A surface that mixes carboxylates, lysines and oily side chains poses an awkward chemical problem. Covering its hydrophobic parts also strips water from the charges beside them, and a binder has to make up that cost. The site here is such a surface, spread over the helices and loops of a DUF86 domain-containing protein from Campylobacterota.

The target sequence: MDKANISELIHFILQSIHLIKERFAPINSSDDFLANNDGLMRLDAISMRLQSIGEALKNIDKKERDFLLQVADKTYWSKIIKTREILTHHYIDIDAETIYDICSEKLDELEDNILKLQSKL

The starting binder, an antibody Fv: VH: QVQLQQSGPRLVRPSQTLSLTCAISGDSDPKRAKYDSWIRQSPSRGLEWLGRTETSAWGVNYYAVSVKSRITVNPDTSRNQFTLQLNSVTPEDTALYYCARRLGTRRRSGGFDYWGQGTLVTVSS VL: QSALTQPASVSGSPGQSITISCTGTSSDVLSLNTLSWYQQHPDKAPKVLLYDVSKRASGVSSRFSGSKSGNTASLTISGLQAEDQADYHCSSRTKSGLWVFGGGTKLTVL

Structure prediction before any mutation:
Amino acid sequence: MDKANISELIHFILQSIHLIKERFAPINSSDDFLANNDGLMRLDAISMRLQSIGEALKNIDKKERDFLLQVADKTYWSKIIKTREILTHHYIDIDAETIYDICSEKLDELEDNILKLQSKL
Amino acid sequence: QVQLQQSGPRLVRPSQTLSLTCAISGDSDPKRAKYDSWIRQSPSRGLEWLGRTETSAWGVNYYAVSVKSRITVNPDTSRNQFTLQLNSVTPEDTALYYCARRLGTRRRSGGFDYWGQGTLVTVSS
Amino acid sequence: QSALTQPASVSGSPGQSITISCTGTSSDVLSLNTLSWYQQHPDKAPKVLLYDVSKRASGVSSRFSGSKSGNTASLTISGLQAEDQADYHCSSRTKSGLWVFGGGTKLTVL
């Protein structure tokens, strides 16, 4: 088991969650992302950080098959990892509604699951 | 192109669970979020959005306040379907039920671009 | 009762223009930035005409246009035709991520 590399990826994900929460703090609806340049900058920054989380999770899954499954099922992780497909087409469709929903409804659960994974190291 | 085909019972007894399935065929843009909803229509209430799931990304569900305690919308991405379960139905749940798909957009939200054919469900003894 | 209010009916003659209003009645829908319009013929599913206030769906005639001012959105049908006789529904996303529909407007073409 490559504990040091997985630990670094977990730390990166936890730091990324905190940064997303800071950038999301003044956003009260998906419309706020689109209302002005500050909202758009926050949308872009959060989107890039969510992509990076998906990459880090994919890399953990490559290094240690089934490690993620200790905490949540395959469907849960697969949806997070595959969110990258939506976000990588930012020239066509950065979906403010999806980003808002993730930030408002899913970050606490993700953080908790990542902390549980950290305890399994 | 994209088609939504509904299936499920047309008669349900009071206190039972109403279950409907929406099967989706054709090519939706695989890189856009897909917001899949159940919407019902009755003479007394008109069109009423009930709830939705999101099937292509992280998967946040929302439900109308009026049915939130009784409703579940479940994606089945392996079969390209999604289902409605509405528990503890009463005659007031008698309506024409539609499934509908809305595609994610950079703009505000888009609209309900694709609709099923509708299923008239009667809740009666 | 609905968070979106529409007139119950409107009428017009072939060739004229008519406007159908949709008014937000609660704080949840006052912006109307996500307002969409649907046409429904008897025994048919609704069909999207416009979304995000003024954007026409694919294949929808330029005779259909949309706008908003304050808390009221408007659907305008120019060059009215007999086949425009239908029910028209507005819908909006709420601040909390839900959707609501207006009560619908029956358009009669005389």
């Amino acid at each position: 088991m490559d504990k040091a590399n997985i630990s670094e990826l977990i730390h990166f994900i936890l730091q990324s969650i905190h940064l997303i929460k800071e950038r999301f703090a003044p956003i009260n609806s998906s419309d706020d992302f689109l209302a002005n340049n500050d909202g758009l900058m926050r949308l872009d920054a959060i989107s890039m950080r969510l992509q990076s989380i998906g990459e880090a999770l994919k890399n953990i899954d490559k290094k240690e098959r089934d490690f993620l499954l200790q905490v949540a099922d395959k469907t849960y992780w697969s949806k997070i990892i595959k969110t990258r497909e939506i976000l990588t087409h930012h020239y066509i469709d950065i979906d403010a509604e999806t980003i808002y929903d993730i930030c408002s409804e899913k970050l606490d659960e993700l953080e908790d699951n990542i902390l549980k994974l950290q305890s399994k190291l | 192109q994209v088609q939504l085909q509904q299936s499920g019972p047309r008669l349900v007894r009071p206190s039972q669970t109403l279950s409907l399935t929406c099967a989706i065929s054709g090519d939706s843009d695989p890189k856009r979020a897909k917001y899949d909803s159940w919407i019902r229509q009755s003479p007394s209430r008109g069109l009423e959005w009930l709830g939705r799931t999101e099937t292509s990304a992280w998967g946040v569900n929302y439900y109308a306040v009026s049915v939130k305690s009784r409703i579940t919308v479940n994606p089945d991405t392996s079969r390209n379907q999604f289902t409605l379960q509405l528990n503890s139905v009463t005659p007031e749940d008698t309506a024409l039920y539609y499934c509908a798909r809305r595609l994610g957009t950079r703009r505000r939200s888009g609209g309900f671009d694709y609709w099923g054919q509708g299923t008239l469900v009667t809740v009666s003894s | 009762q609905s968070a979106l209010t529409q007139p119950a009916s409107v009428s017009g003659s072939p060739g004229q223009s008519i406007t159908i209003s949709c008014t937000g009645t609660s704080s949840d829908v006052l912006s109307l930035n996500t307002l969409s319009w649907y046409q429904q013929h008897p025994d048919k599913a609704p069909k999207v005409l416009l979304y995000d206030v003024s954007k026409r769906a694919s294949g929808v005639s330029s005779r259909f246009s949309g706008s908003k001012s304050g808390n009221t959105a408007s659907l305008t049908i120019s060059g009215l035709q007999a086949e425009d006789q239908a029910d028209y529904h507005c819908s909006s996303r709420t601040k909390s991520g839900l959707w609501v529909f207006g009560g619908g407007t029956k358009l009669t073409v005389l």

Every structure and outcome below comes from computational prediction and an assessment of the modelled interface, with nothing measured. Numbering runs sequentially along each chain. Binder residues are marked heavy or light, and unmarked residues belong to the target. Each variant is built on the best design so far, the incumbent, and compared with it.

## Variant 1: Two changes in CDR-H3

Heavy G104→K with heavy R106→L is predicted to bind worse. The lysine forms salt bridges with D95 and E97, where glycine only grazed D95. The leucine still rests against D93, but the backbone hydrogen bond there is gone. That loss, or the loss of glycine's flexibility, may outweigh the new charge pairing.

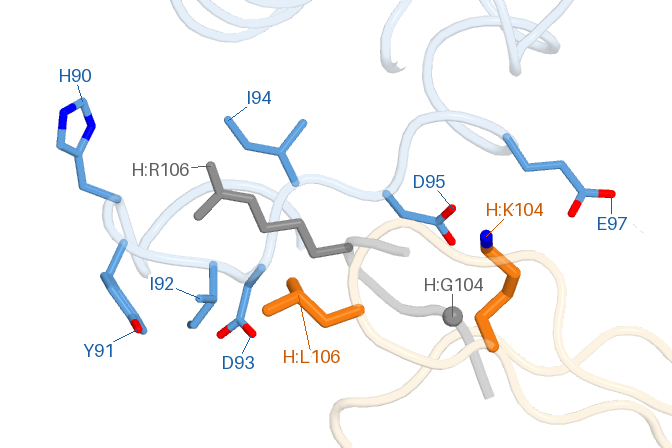
Heavy R106→L and G104→K beside D93, D95 and E97, with old side chains in gray, new ones in orange and target residues in blue. The close-ups each come from a single predicted structure, whose polar contacts are dashed; only those that persist from model to model count as bonds in the text.

## Variant 2: Hydrophobic side chains in CDR-H1 and CDR-H2

Combining heavy R32→V, A57→V and V60→F gives a poorer predicted binder. Heavy V32 stays peripheral, heavy V57 settles against T83 and I94, and heavy F60 adds contact with I102. However, the pose shifts. Although CDR-H3 gains contacts, heavy R52 loses its salt bridge to D101, and heavy Y35 lets go of E97 and the T98 backbone.

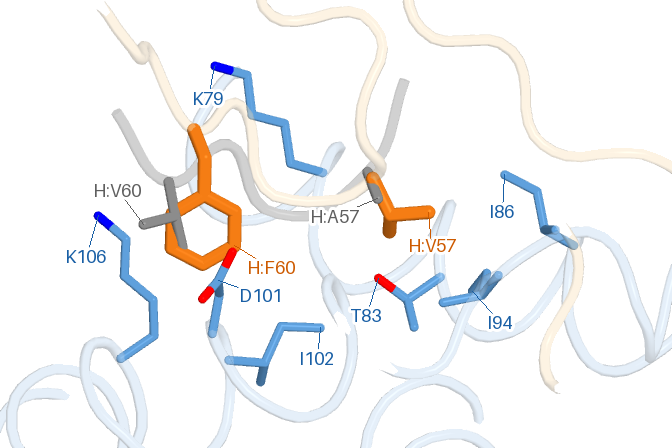
Heavy V60→F and A57→V among T83, I94, D101, I102 and K106.

## Variant 3: Leucine at heavy 60

Heavy V60→L, in CDR-H2, is predicted to be severely damaging. The valine lies against D101, E105 and K106, whereas the leucine variant cannot be placed reliably on the target. A longer side chain may fit this spot poorly, but there are no dependable contacts to show why.

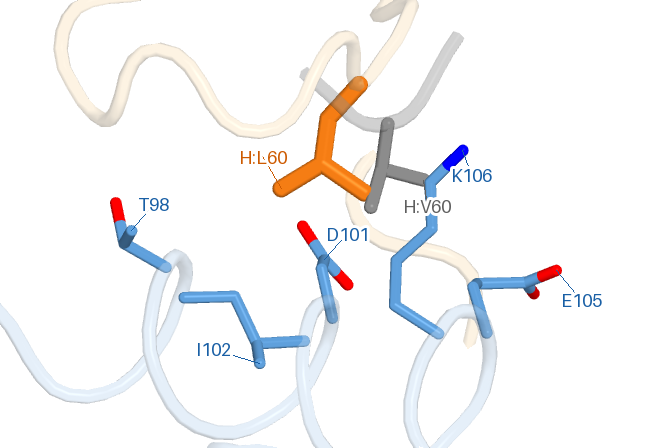
Heavy V60→L near D101, E105 and K106.

## Variant 4: The rim of the interface

With heavy R32→I and light K95→Y, the design is predicted to bind far worse. The original residues only brush the target, heavy R32 at I86 and light K95, in CDR-L3, at S29. No trustworthy pose emerges, and such faint contacts do not explain so large a drop.

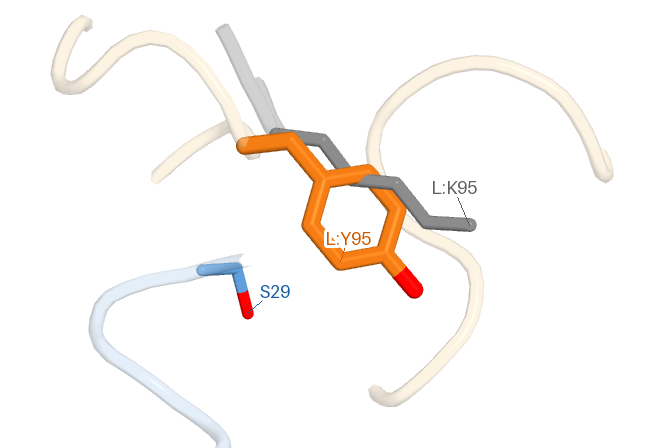
Light K95→Y next to S29.

## Variant 5: Repacking CDR-H2

Heavy W58→F plus heavy V60→L is predicted to be damaging. The smaller ring keeps I80, I102 and K106 but no longer reaches L110, and the leucine gives up E105. Heavy Y35 also loses its hydrogen bond to the T98 backbone. Less complete packing is a plausible cause, and the starting design remains the incumbent.

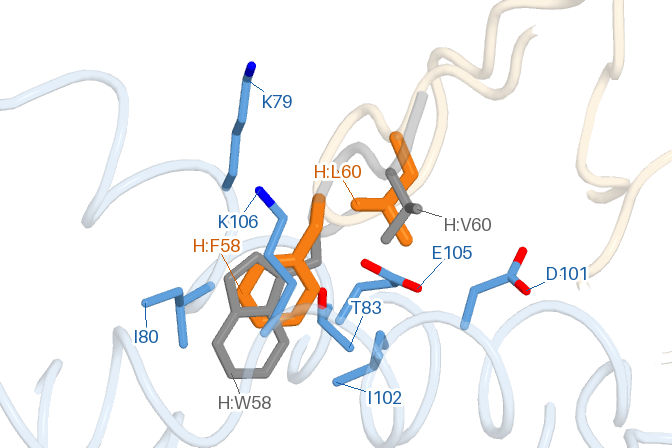
Heavy W58→F and V60→L with I80, I102, E105 and K106.

## Variant 6: Redistributing charge

Together, heavy R32→I, Y35→K and S56→D are predicted to bind better, and all three carry forward. In CDR-H1, heavy Y35 hydrogen-bonded to D95 and T98. Lysine keeps a hydrogen bond to T98 and forms salt bridges with D95 and E97. Heavy I32 and D56 hardly meet the target, so a positive charge at this acidic patch is the likeliest explanation, though it is not tested alone.

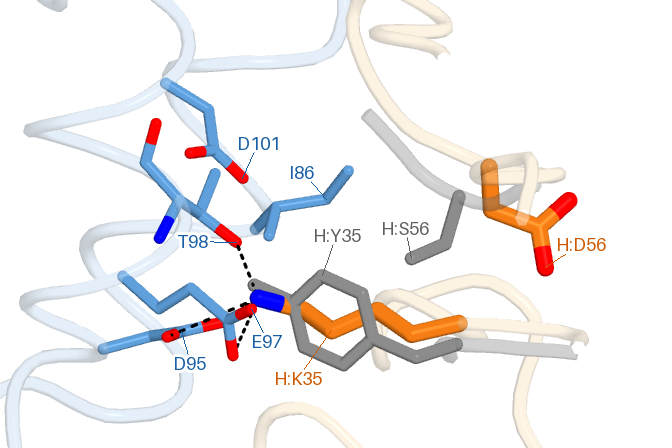
Heavy Y35→K and S56→D with I86, D95, E97 and T98.

## Variant 7: An amide at heavy 35

Heavy I32→L and K35→N make a much poorer predicted binder, with no reliable pose. Heavy I32 only skimmed H89, while heavy K35 engaged D95, E97 and T98. Asparagine is shorter and neutral, so it probably cannot stand in for the lysine.

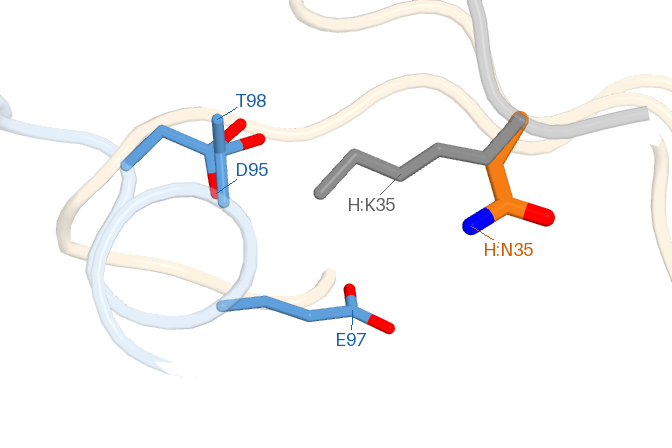
Heavy K35→N, laid onto the earlier design's pose, beside D95, E97 and T98.

## Variant 8: Heavy 60 in a new background

On the updated incumbent, heavy V60→L is predicted to bind worse. This time the model gives a pose, in which leucine touches D101 and K106 but loses valine's contact with E105. The same direction in both backgrounds suggests that compact, beta-branched valine suits this surface better.

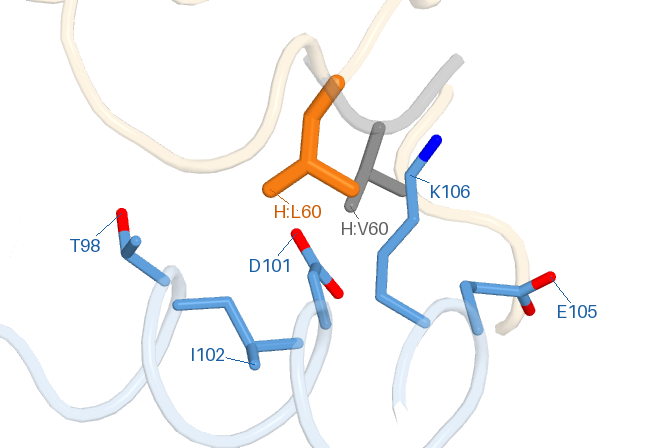
Heavy V60→L alongside D101, I102, E105 and K106.

## Variant 9: Tyrosine at heavy 35, aspartate at heavy 55

Pairing heavy K35→Y with heavy T55→D is predicted to be highly damaging. The reversion removes the charge that paired with D95 and E97, and the aspartate adds a negative one where threonine lightly touched K79. Both could make the acidic patch harder to approach, but the pose is too uncertain to confirm this.

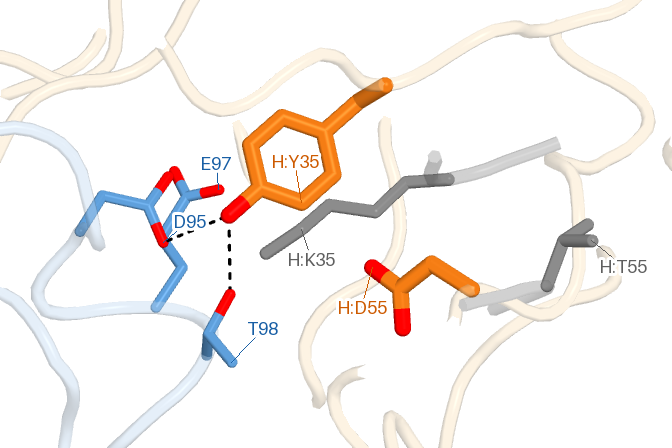
Heavy K35→Y and T55→D with D95, E97 and T98.

## Variant 10: Changes across three loops

The combination of heavy W58→Y, heavy R107→F and light R93→Q is predicted to bind much worse. In the incumbent, heavy W58 nestles among L50, I80, I102, K106 and L110 and hydrogen-bonds to T83. Light R93 bonds to S30 and pairs with E97 and D101, while heavy R107 is marginal. The variant has no dependable pose. A smaller ring and lost positive charge are both reasonable suspects.

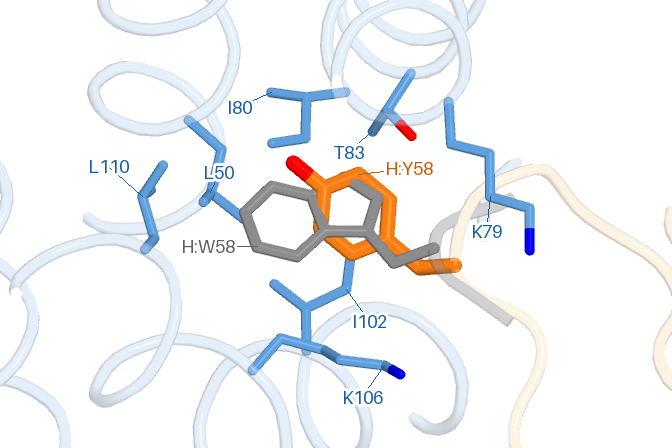
Heavy W58→Y amid L50, I80, T83, I102 and L110.

## Variant 11: Aspartate at heavy 55 alone

By itself, heavy T55→D yields a poorer predicted binder. Threonine's glancing contact with K79 gives way to no lasting contact, and the effects appear elsewhere. Heavy K35 loses its salt bridge to E97, heavy W58 loses L50 and T83, and heavy E54 ends up near the like-charged D95. The unpaired carboxylate seems to unsettle its surroundings.

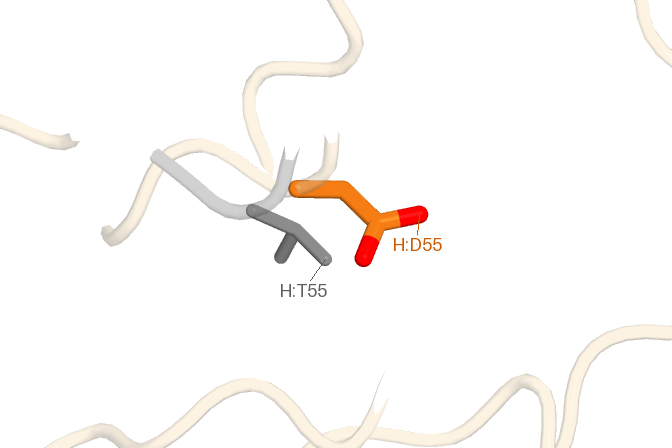
Heavy T55→D, with no target residue close enough to draw.

## Variant 12: Aromatics at heavy 33 and 54

Heavy A33→F with heavy E54→Y is predicted to be advantageous, and this variant becomes the incumbent. Where alanine scarcely reached the target, phenylalanine lies against T83, I86, L87, D95 and T98. The tyrosine keeps glutamate's hydrogen bond to T98, adds packing there and a backbone hydrogen bond with K79, and removes a negative charge near D101. Both hydrophobic burial and reduced repulsion may contribute, despite a few contacts lost elsewhere.

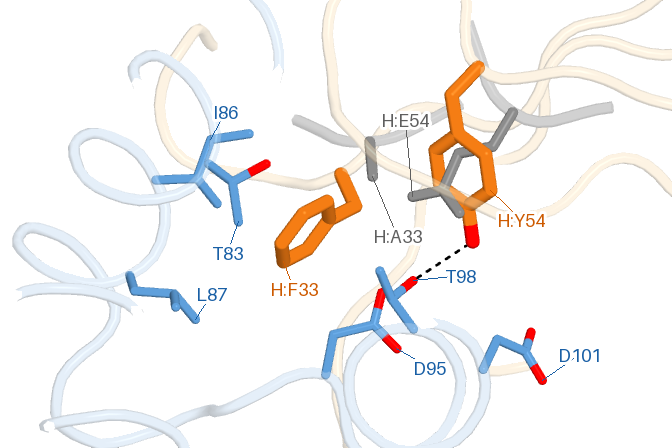
Heavy A33→F and E54→Y with T83, I86, L87, T98 and D101.

## Variant 13: Moving the aromatics

Introducing heavy I32→F, F33→T and R107→Y is predicted to be damaging. Heavy T33 hydrogen-bonds to D95 but abandons T83, I86 and L87, and heavy F32 finds no steady partner. Heavy Y107 trades a salt bridge with D93 for contact with L34. New polar contacts elsewhere apparently do not repay these losses.

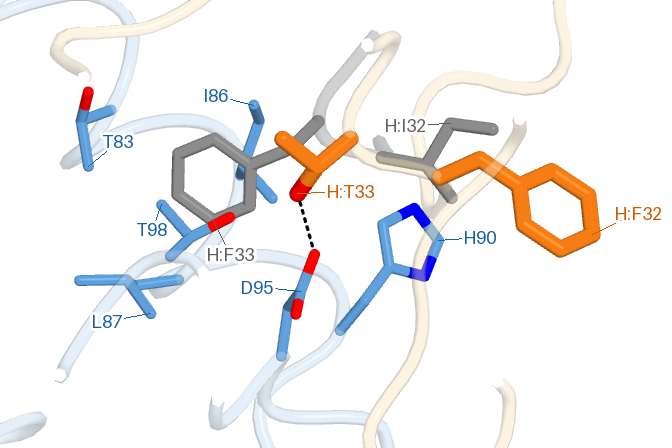
Heavy F33→T and I32→F near I86, L87, H90 and D95.

## Variant 14: Larger side chains of the same kind

Heavy F33→W and K35→R are predicted to be tolerated, with about the same outcome, so the incumbent stays. Tryptophan covers the same patch and extends to I99, while arginine reproduces lysine's bonds to D95, E97 and T98. Backbone hydrogen bonds from heavy W58 to T83 and heavy G59 to K106 disappear, perhaps offsetting the added packing.

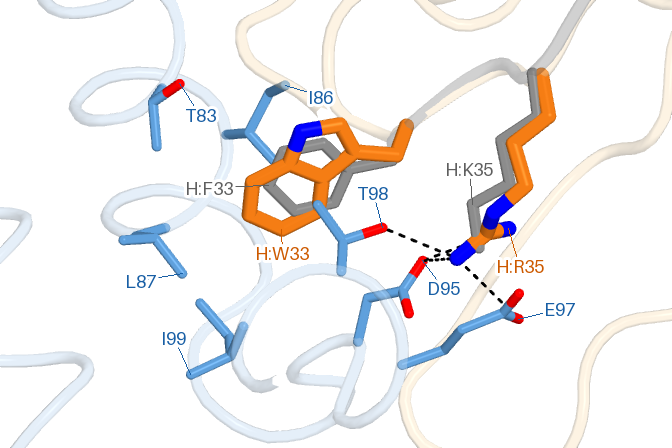
Heavy F33→W and K35→R with I86, L87, D95, E97 and I99.

## Variant 15: Aspartate at heavy 57

Heavy A57→D produces a better predicted binder and is kept. Alanine sat loosely by K79, K82, T83 and I86, whereas aspartate forms a salt bridge with K82. Nearby, heavy T55 and D56 gain backbone hydrogen bonds with K79 and K82 respectively, and heavy Y54 bonds to D101, although heavy W58 loses its backbone bond to T83. Unlike the aspartate at heavy 55, this one has a positive partner, which probably explains the difference.

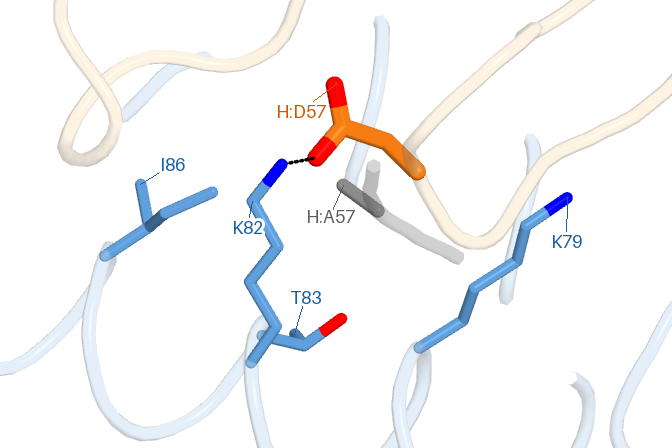
Heavy A57→D beside K79, K82, T83 and I86.

## Variant 16: Heavy 33, 57 and 60

A design carrying heavy F33→T, D57→I and V60→F is predicted to bind far worse. Threonine keeps only a faint touch on I86 and T98, isoleucine forfeits the K82 salt bridge, and heavy Y54 loses its hydrogen bond to T98. Heavy F60 again adds I102, which appears too little to compensate.

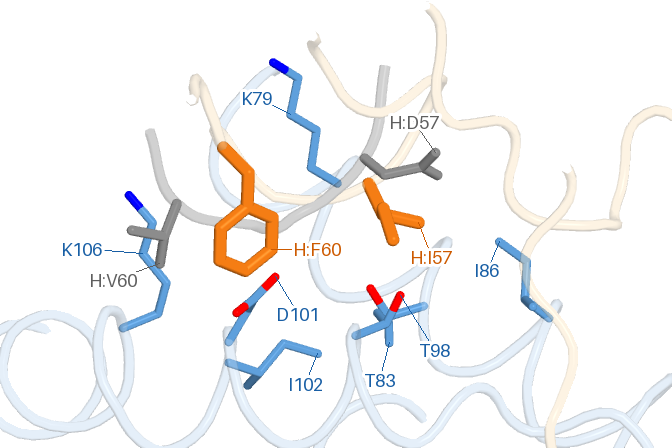
Heavy V60→F and D57→I among K79, T83, I86, I102 and K106.

## Variant 17: Exchanging a ring and a charge

Heavy F33→R together with heavy R102→F is predicted to be strongly damaging. Heavy R33 touches I94 and T98 but leaves T83, I86 and L87. In CDR-H3, heavy F102 cannot keep arginine's salt bridge to E97 and merely grazes D95. The pose shifts, and heavy K31 loses H89 and H90. Each mutation seems to bring the wrong chemistry to its patch, though their effects cannot be separated.

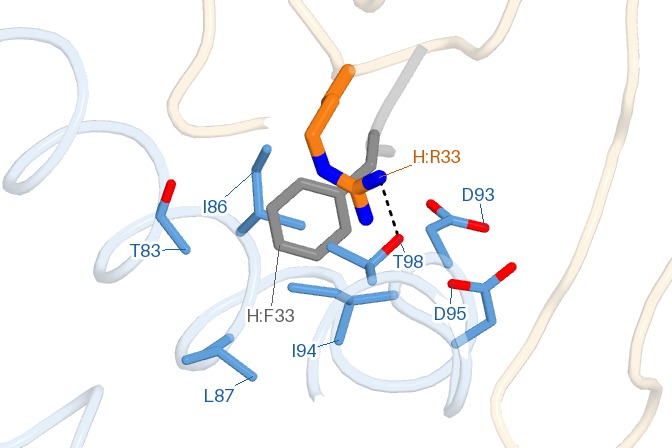
Heavy F33→R with T83, I86, L87, I94 and T98.

## What this target wants

The best design is variant 15, which carries heavy R32→I, A33→F, Y35→K, E54→Y, S56→D and A57→D. It is predicted to bind far better than the start, with a confidently modelled interface.

Its sequence: VH: QVQLQQSGPRLVRPSQTLSLTCAISGDSDPKIFKKDSWIRQSPSRGLEWLGRTYTDDWGVNYYAVSVKSRITVNPDTSRNQFTLQLNSVTPEDTALYYCARRLGTRRRSGGFDYWGQGTLVTVSS VL: QSALTQPASVSGSPGQSITISCTGTSSDVLSLNTLSWYQQHPDKAPKVLLYDVSKRASGVSSRFSGSKSGNTASLTISGLQAEDQADYHCSSRTKSGLWVFGGGTKLTVL

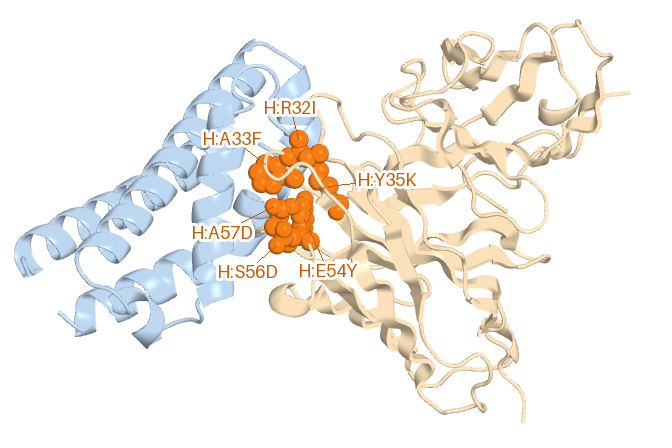
The whole final complex, with the target in pale blue, the binder in pale orange and side chains that differ from the start as orange spheres.

The predictions favor matching charge patch by patch. The acidic stretch of D93, D95, E97 and D101 is met by heavy K35, R52, R102 and R106 and by light R93. Arginine also appears acceptable at heavy 35. Neutral hydrogen-bonding side chains, heavy Y54 and Y62, sit well beside D101. Facing the basic K82, the preference reverses to an aspartate at heavy 57, the only improvement traced to a single mutation.

For the hydrophobic patches, the models favor large aromatics: phenylalanine or tryptophan at heavy 33 over I86 and L87, and tryptophan at heavy 58 against I80, I102 and L110. Heavy 60 does best with valine among the residues tried.

The predictions argue against enlarging heavy 60, giving up either large ring, removing positive charges that face the acidic stretch, or adding a carboxylate where it has no partner, as at heavy 55. They tend to reward a new contact when the existing polar network and packing largely survive it.